Mutations in an antibody Fv against a bacterial nucleotidyl transferase domain protein

The target, a bacterial polymerase nucleotidyl transferase domain-containing protein: MGKQEVINIIRDTKPELAIRYGVERLGLFGSYVRGQQRKRSDIDILVSFNREIDLFDFVDLREYLEARLQHKVDLVMESALKPAIGKRILAEVEYV

The starting Fv: VH: EVQLVESGGGLVQPGGSLRLSCAASGYTFSTYALHWVRQAPGKGLEWIGGILLGDGTTIFSPKFKGRFTISADTSKNTAYLQMNSLRAEDTAVYYCARTEPFHKFAYWGQGTLVTVSS VL: DIQMTQSPSSLSASVGDRVTITCRASSSDPRLYVHWYQQKPGKAPKLLIYSDSNLQSGVPSRFSGSRSGTDFTLTISSLQPEDFATYYCQQYKGSSSPGTFGQGTKVEIK

A model of the two together, with the target as the first chain:
């Protein structure tokens, strides 16, 4: 599965995820955005929210994305990024 | 095949304690939330609380906060419900259930009966 | 916290009847969704409908769900003998809601 396929799937889900989880932005980063993914590489997804979300909802969202993508997802909250690592992620992220 | 098997139910006197177990198989235990739901005889379903198996975070219905404890042992693929200071109204079948996206309870165990009686 | 009130508490119907069960939310919230479960005596609940209107895999198409405002409806288009059971709704609301169940509706064969 390539970068564009992942982007297309995420784009299709975004309206529902905005309603259900308060998702504001979804972005792809890491090996998939760089085209360096291996067959079983986790898909790195950056998310921001426009309302409060608890940890049970966050896990539920990750499970949803894993089911739609049929791959393990490393879901990262934009608000939880540490400064140094966050700069690198934000520099490469492709928002959908 | 996803399976959830509850155990540890039985007869206990008021004021007593009991620990229920939910053994899980057929999926990666640490990636899902598990919940406890009970049903008193002839009554409806009542959500007790849940646990995020990856980091051990719990959530409880306000009714049960402070009375019951939920924990897990990932090495045994098992979640636990510790019930203390039991009362007659805690008599129920206790189910564990696994959620799927949108917090739907797609998988349930068979339940284990707890009877609190003198 | 949103409470779900089911109606009726029980009903009697004949095989082939259209059966409608309603779950009413105590307040309006655009993020509120409802899941429906069937429970037969001595068995664990079984998920039928999720997120108001989506049929769970393996569930017969005679089951359907809908919503209008704060009213959520489970419909059995043509009641079968195996549909004799108790039905529960469960509210689902994004953040922090504890998954409150309705009190149940018992469907008995007339």
């Amino acid at each position: 599965m390539g970068k564009q396929e992942v982007i297309n799937i995420i784009r299709d889900t975004k309206p529902e995820l905005a309603i259900r989880y308060g998702v504001e932005r979804l972005g792809l980063f890491g090996s998939y955005v760089r085209g360096q993914q291996r067959k079983r590489s986790d898909i790195d997804i950056l998310v921001s929210f426009n309302r409060e979300i608890d940890l049970f909802d966050f896990v539920d969202l990750r499970e949803y994305l894993e089911a739609r993508l049929q791959h393990k997802v490393d879901l990262v909250m934009e608000s939880a990024l540490k400064p140094a690592i966050g700069k690198r992620i934000l520099a490469e992220v492709e928002y959908v | 095949e996803v399976q959830l098997v509850e155990s540890g139910g039985g007869l206990v006197q008021p004021g007593g304690s009991l620990r229920l177990s939910c053994a899980a198989s057929g999926y990666t235990f640490s990636t899902y939330a598990l919940h406890w739901v009970r049903q008193a005889p002839g009554k409806g379903l009542e959500w007790i609380g849940g646990i995020l198996l990856g980091d051990g975070t719990t959530i409880f219905s306000p009714k049960f906060k402070g009375r019951f404890t939920i924990s897990a042992d990932t090495s045994k693929n098992t979640a636990y419900l510790q019930m203390n200071s039991l009362r007659a109204e805690d008599t129920a079948v206790y189910y564990c259930a696994r959620t799927e996206p949108f917090h739907k309870f797609a998988y349930w165990g068979q339940g284990t009966l707890v009877t609190v009686s003198s | 916290d949103i409470q779900m009130t089911q109606s009726p508490s029980s009903l009697s119907a004949s095989v082939g009847d259209r059966v409608t069960i309603t779950c009413r939310a105590s307040s309006s919230d655009p993020r509120l969704y409802v899941h429906w479960y069937q429970q037969k005596p001595g068995k664990a609940p079984k998920l039928l409908i999720y997120s108001d209107s989506n049929l769970q895999s393996g569930v017969p198409s005679r089951f359907s769900g809908s919503r209008s405002g704060t009213d959520f409806t489970l419909t059995i288009s043509s009641l079968q003998p195996e549909d004799f059971a108790t039905y529960y709704c469960q509210q689902y609301k994004g953040s922090s809601s504890p998954g409150t169940f309705g009190q149940g509706t018992k469907v008995e064969i007339k």

Numbering runs sequentially along each chain. H: and L: mark the antibody's heavy and light chains, and unprefixed residues are the target's. All structures and binding changes here were predicted by computation, and none was observed experimentally.

The site was mostly helical. It included a hydrophobic patch of L55, F56 and V59, the acidic residues D57, D60 and E63, and the side chains of R20, Y21, R62 and Y64, with R51 and D54 in a loop. CDR-H2 sat on the hydrophobic patch, CDR-H3 spanned the middle, and the light chain met R20 and the loop.

Trial 1 made H:L52F in CDR-H2, where the leucine packed against L55, F56 and V59. The predicted interaction was undermined. Phenylalanine touched the same residues, while elsewhere H:F102 reached E16, L:Y92 hydrogen-bonded to D57 and L:S51 lost its bond to R20. The contacts did not clearly explain the decline, though a flat ring may fit this patch less well.

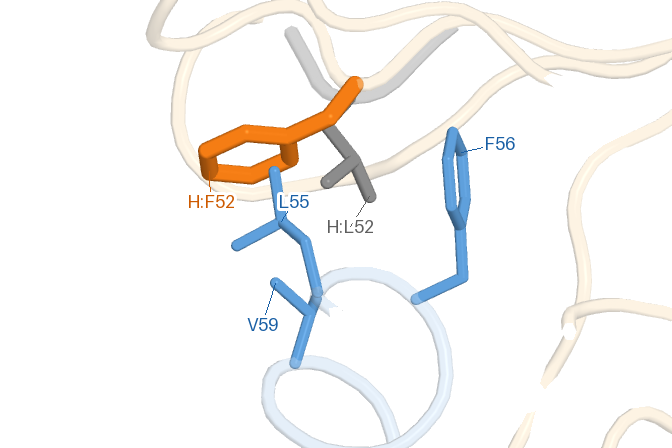
H:L52F beside L55, F56 and V59, with the old side chain gray, the new one orange and target residues blue. The close-ups each come from a single predicted structure, whose polar contacts are dashed; the text follows the consensus of the predictions, so the two can differ.

Trial 2 combined H:I51Y/H:T99S/L:G94S. The old residues only grazed the target: H:I51 at F56, H:T99 at E63, and L:G94 at R20, R51 and D57. The variant was predicted to grip far more loosely than the starting design. It could not be placed reliably on the target, and no single mutation could be blamed.

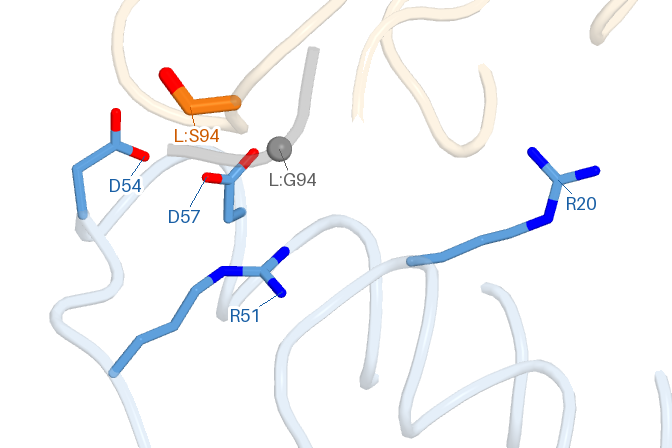
L:G94S, laid onto the earlier design's pose, near R20, R51, D54 and D57.

Trial 3 tested H:I59W, replacing a CDR-H2 isoleucine that rested on F56. In the prediction it underperformed the starting design by a wide margin. No dependable binding pose emerged, perhaps because the indole was too bulky for the space beside F56.

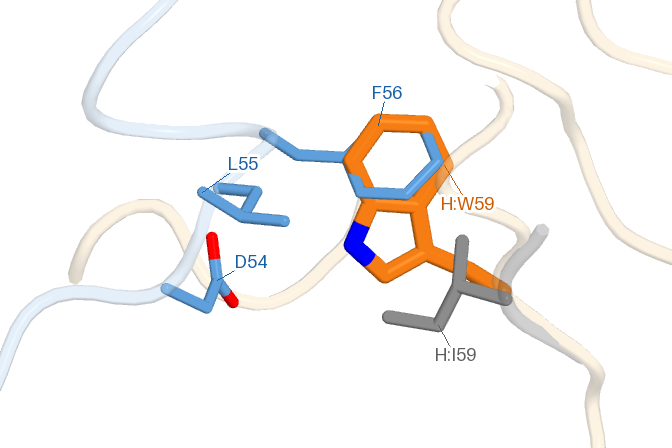
H:I59W, overlaid on the earlier design's pose, with D54, L55 and F56.

Trial 4 introduced H:P101Y/L:Y33I/L:G94F. The CDR-H3 proline packed on E63 and Y64, the CDR-L1 tyrosine lay against R20, and the CDR-L3 glycine made only glancing contact. Carrying these mutations, the binder improved in predicted binding and became the best design so far. H:Y101 kept the proline's partners, reached A67 and formed a backbone hydrogen bond to E63. L:I33 stayed on R20, and L:F94 packed against R20, Y21 and D57. L:Y92 gained a hydrogen bond to D57, while L:S51 lost its bond to R20. The added rings plausibly buried more surface, but the credit belonged to the set.

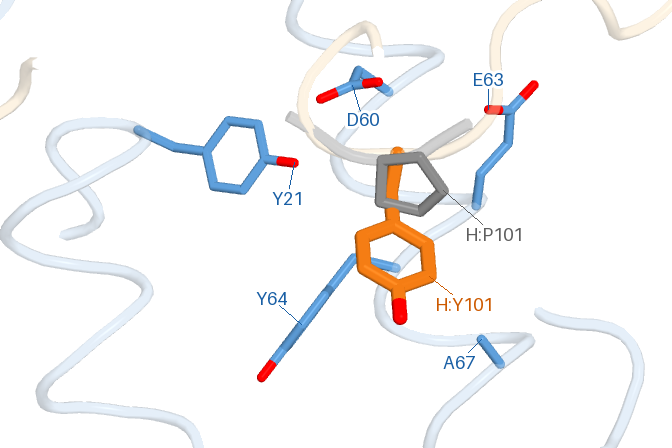
H:P101Y among Y21, D60, E63, Y64 and A67.

Trial 5 tried H:L52P at the leucine covering L55, F56 and V59. The modelled interaction was weaker than in the best design so far. Proline no longer reached V59, and new packing by H:L53 on V59 and by H:W47 and L:P98 on F56 did not compensate. With phenylalanine also worse, this spot seemed to suit leucine's particular size and shape.

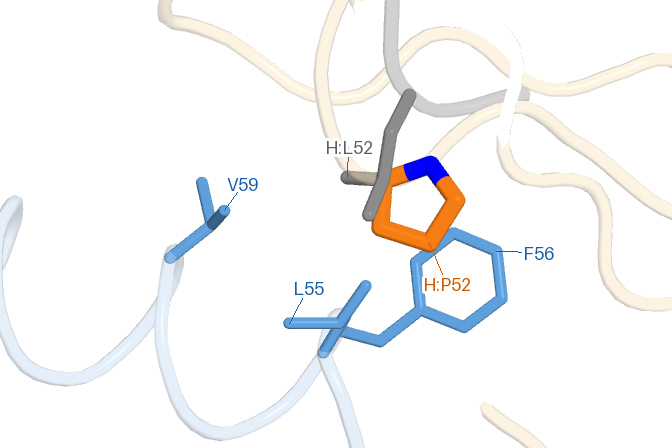
H:L52P facing L55, F56 and V59.

Trial 6 made H:F29H in CDR-H1, where phenylalanine had no consistent target contact. The binder was expected to grip more tightly than the best design so far, and the mutation was carried forward. Histidine packed on R62 and hydrogen-bonded to E66, although H:Y32 lost its packing on E63 and H:Y101 its backbone bond to that residue. A ring that can also hydrogen-bond probably suited this charged edge better than a purely hydrophobic one.

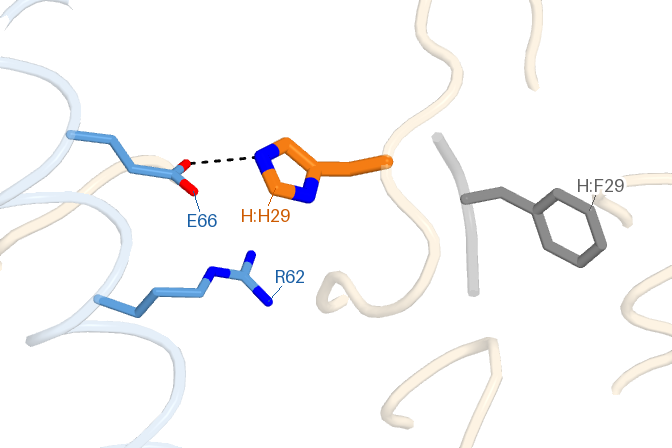
H:F29H with R62 and E66, the old binder laid onto the new pose.

Trial 7 tested H:Y101K, removing the ring that lay across E63, Y64 and A67. Its computed binding fell far below that of the best design so far, and the model found no convincing pose. Despite the acidic residues nearby, a flexible positive side chain apparently could not replace the ring's packing.

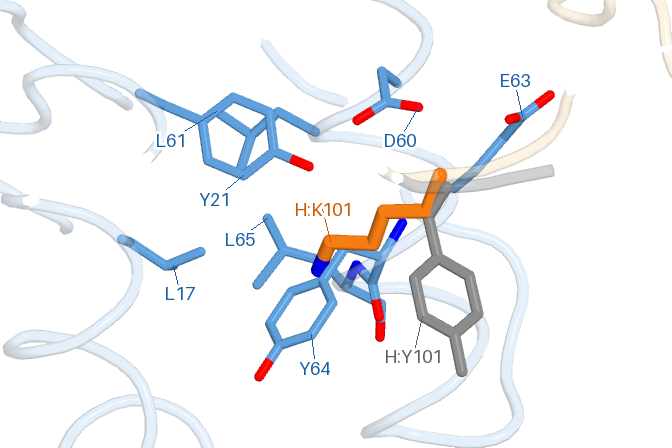
H:Y101K, superposed on the earlier design's pose, near Y21, D60, E63 and Y64.

Trial 8 introduced L:I33F at the isoleucine touching R20. The binder improved in predicted binding and took over as the best design so far. Phenylalanine also packed on R20, where an aromatic face could favor a cation-π interaction. The surroundings may have helped too: L:S51 regained its hydrogen bond to R20, L:S95 bonded to R51 and H:H103 packed on D57, though L:P30 lost a backbone bond to R20.

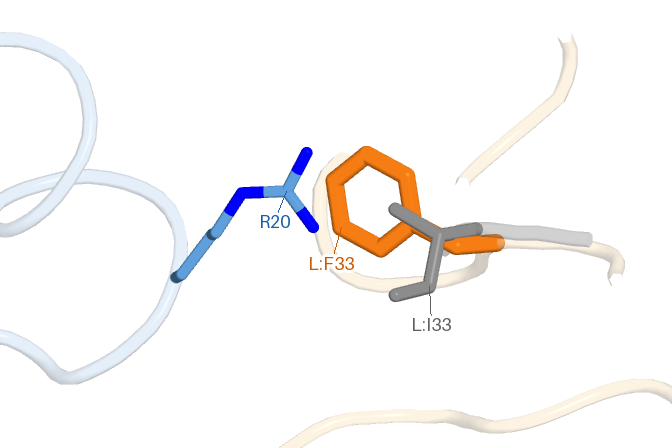
L:I33F next to R20.

Trial 9 made H:A33L, enlarging a CDR-H1 alanine that sat against F56. The predicted interaction weakened relative to the best design so far. Leucine reached V59 as well as F56, and H:T57 met L55, but the H:H103 packing on D57 and the L:S95 bond to R51 disappeared. The extra bulk may have nudged the antibody out of its better fit.

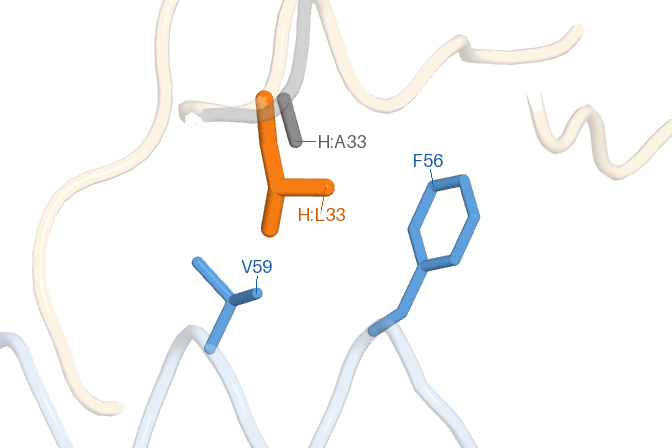
H:A33L alongside F56 and V59.

Trial 10 tried H:R98I at the base of CDR-H3, where arginine formed a salt bridge with E63. The modelled grip was about as tight as that of the best design so far, and the mutation was not kept. Isoleucine made no lasting target contact, H:H29 lost its packing on R62, and L:S95 lost its bond to R51. H:Y27 picked up a hydrogen bond to E63, which may have offset the missing salt bridge.

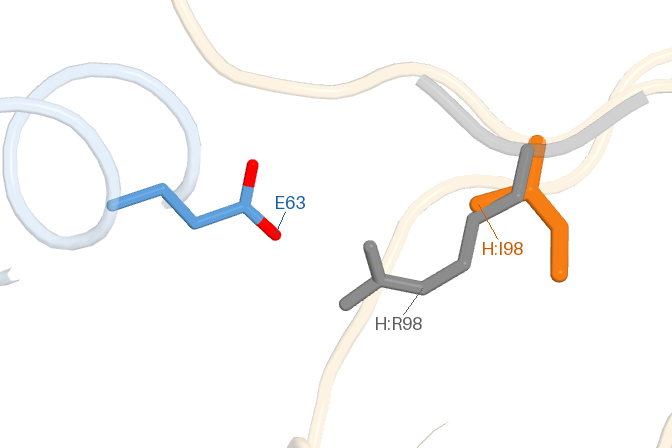
H:R98I and the target's E63.

Trial 11 tested H:E100R, reversing the charge of a CDR-H3 residue that only brushed D60 and E63. It matched the best design so far in predicted binding and was not adopted. Arginine merely skimmed D60, E63 and A67, while H:Y101 recovered its backbone bond to E63. The complementary charge probably added little because it formed no salt bridge.

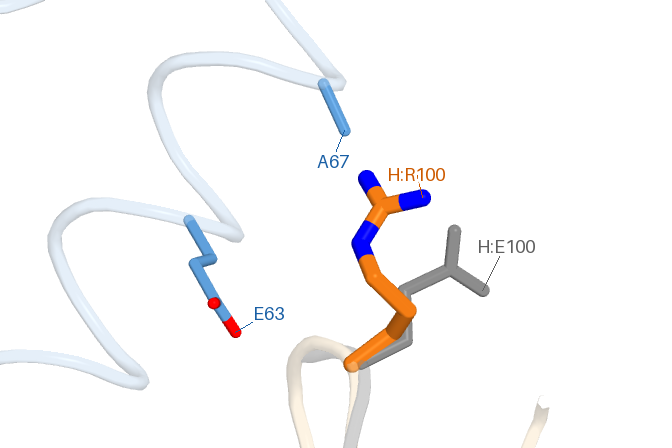
H:E100R near E63 and A67.

Trial 12 introduced H:Y101N at the tyrosine spanning E63, Y64 and A67. Predicted binding was severely impaired compared with the best design so far. Asparagine touched E63 and Y64 and made a backbone hydrogen bond to E63, but missed A67. The original proline had missed A67 too, so lost reach may not have been the whole story. Together with lysine, this suggested a need for broad, largely nonpolar packing.

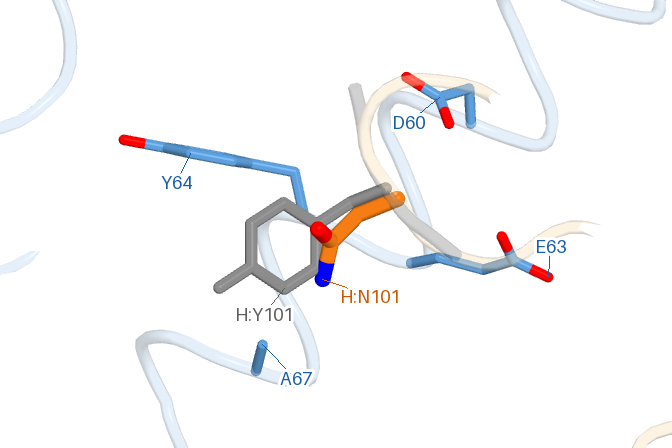
H:Y101N with D60, E63, Y64 and A67.

Trial 13 made H:T31D in CDR-H1, where threonine had a backbone hydrogen bond to R62. The computed interaction was preserved at about the level of the best design so far, which stayed in place. Aspartate formed a salt bridge with R62, but H:H29 lost its hydrogen bond to E66, so gain and loss may have cancelled.

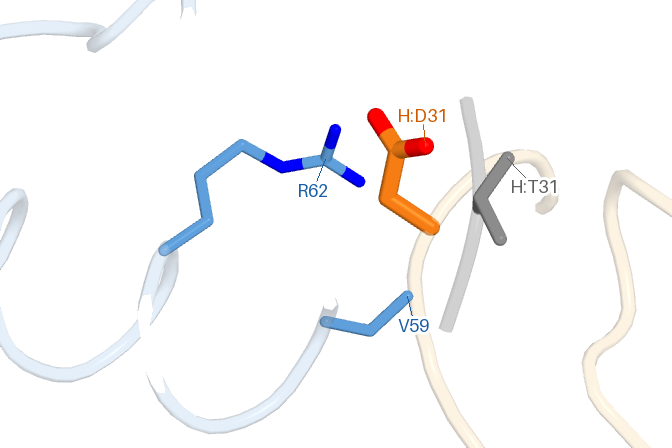
H:T31D beside V59 and R62.

Trial 14 combined H:D55F/H:Y101P/H:H103Y. The CDR-H2 aspartate scarcely touched L55, and the tyrosine covered E63, Y64 and A67. The CDR-H3 histidine packed on F56, D57 and D60, hydrogen-bonding to both aspartates. The variant was predicted to hold more loosely than the best design so far. H:F55 packed on L55, L:F94 touched D57, and H:Y103 kept the histidine's contacts while adding bonds to the backbone of F56 and D57. However, proline gave up A67 and L:S95 lost its bond to R51. Removing H:Y101 was a plausible cause, though it was not isolated.

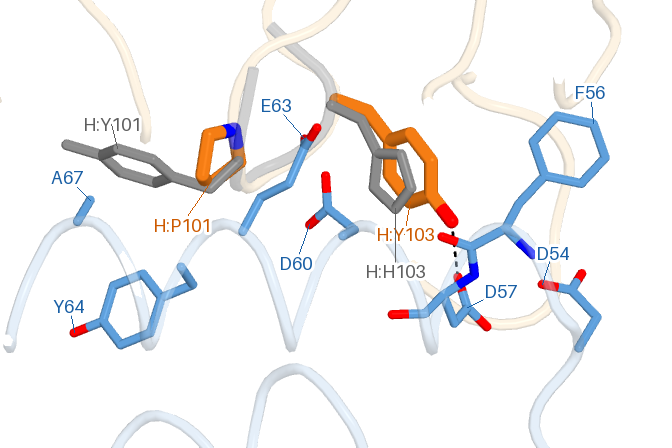
H:H103Y and H:Y101P with F56, D57, D60, E63, Y64 and A67.

Trial 15 tested H:G50E/H:Y101I/L:Y92G. The CDR-H2 glycine lay at the fringe of F56, H:Y101 packed on E63, Y64 and A67, and L:Y92 in CDR-L3 hydrogen-bonded to D57. The set was predicted to underperform the best design so far by a long way, with no trustworthy pose. A charge near F56, the missing ring or the lost hydrogen-bonding group could each have contributed.

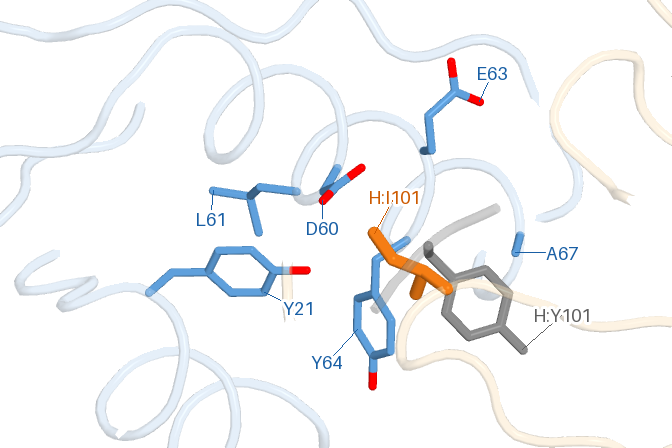
H:Y101I, laid onto the earlier design's pose, near Y21, D60, E63, Y64 and A67.

Trial 16 introduced H:I59L at the isoleucine resting on F56. Predicted binding was essentially unchanged, and the best design so far was retained. Leucine packed on F56 as well. Set against the tryptophan result, this suggested that size mattered more here than branching.

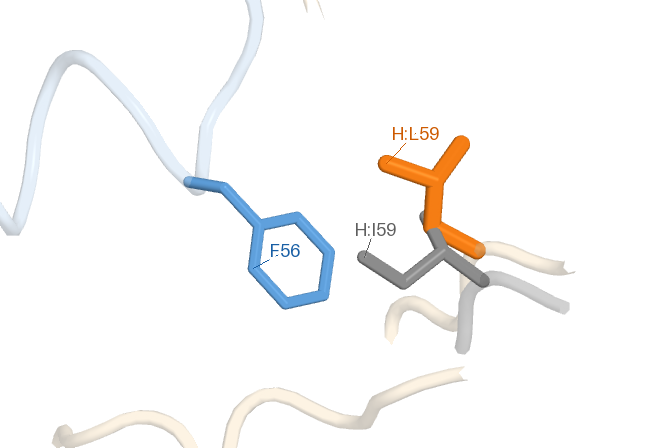
H:I59L against F56.

The best design overall came from trial 8 and differed from the start by H:F29H/H:P101Y/L:Y33F/L:G94F. Its predicted binding was far better, and its interface was modelled with confidence.

Its sequence: VH: EVQLVESGGGLVQPGGSLRLSCAASGYTHSTYALHWVRQAPGKGLEWIGGILLGDGTTIFSPKFKGRFTISADTSKNTAYLQMNSLRAEDTAVYYCARTEYFHKFAYWGQGTLVTVSS VL: DIQMTQSPSSLSASVGDRVTITCRASSSDPRLFVHWYQQKPGKAPKLLIYSDSNLQSGVPSRFSGSRSGTDFTLTISSLQPEDFATYYCQQYKFSSSPGTFGQGTKVEIK

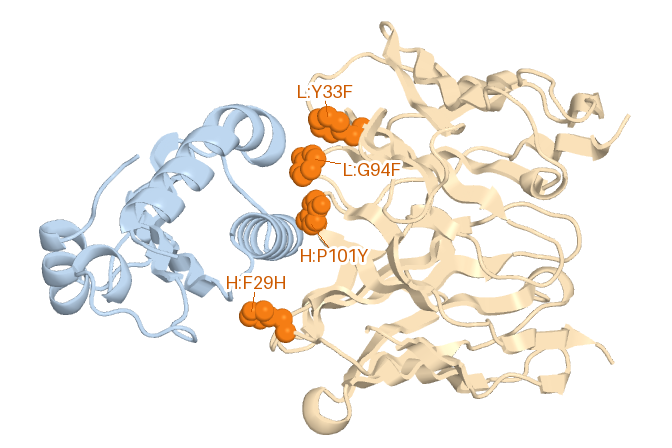
The whole final complex, with the target pale blue, the binder pale orange and side chains that differ from the start as orange spheres.

For this target, the predictions favored a close, modestly sized fit around F56: leucine at H:52, isoleucine or leucine at H:59, and alanine at H:33. Larger side chains were worse at all three, as was proline at H:52. Along E63, Y64 and A67 they favored tyrosine at H:101, and strongly disfavored lysine or asparagine. Beside it, H:F102 on R20, Y21 and Y64 and H:H103 on F56, D57 and D60 formed the center of the interface, though neither was tested alone.

At R20 the predictions preferred phenylalanine to isoleucine at L:33. L:F94 added a second ring there, and L:Y92 a hydrogen bond to D57, but neither effect was isolated. At R62 and E66 they favored the polar ring of histidine at H:29. New charge pairings at H:31 and H:100 brought no predicted gain, and the salt bridge from H:R98 appeared dispensable, so well-fitted packing looked a better investment than extra charge.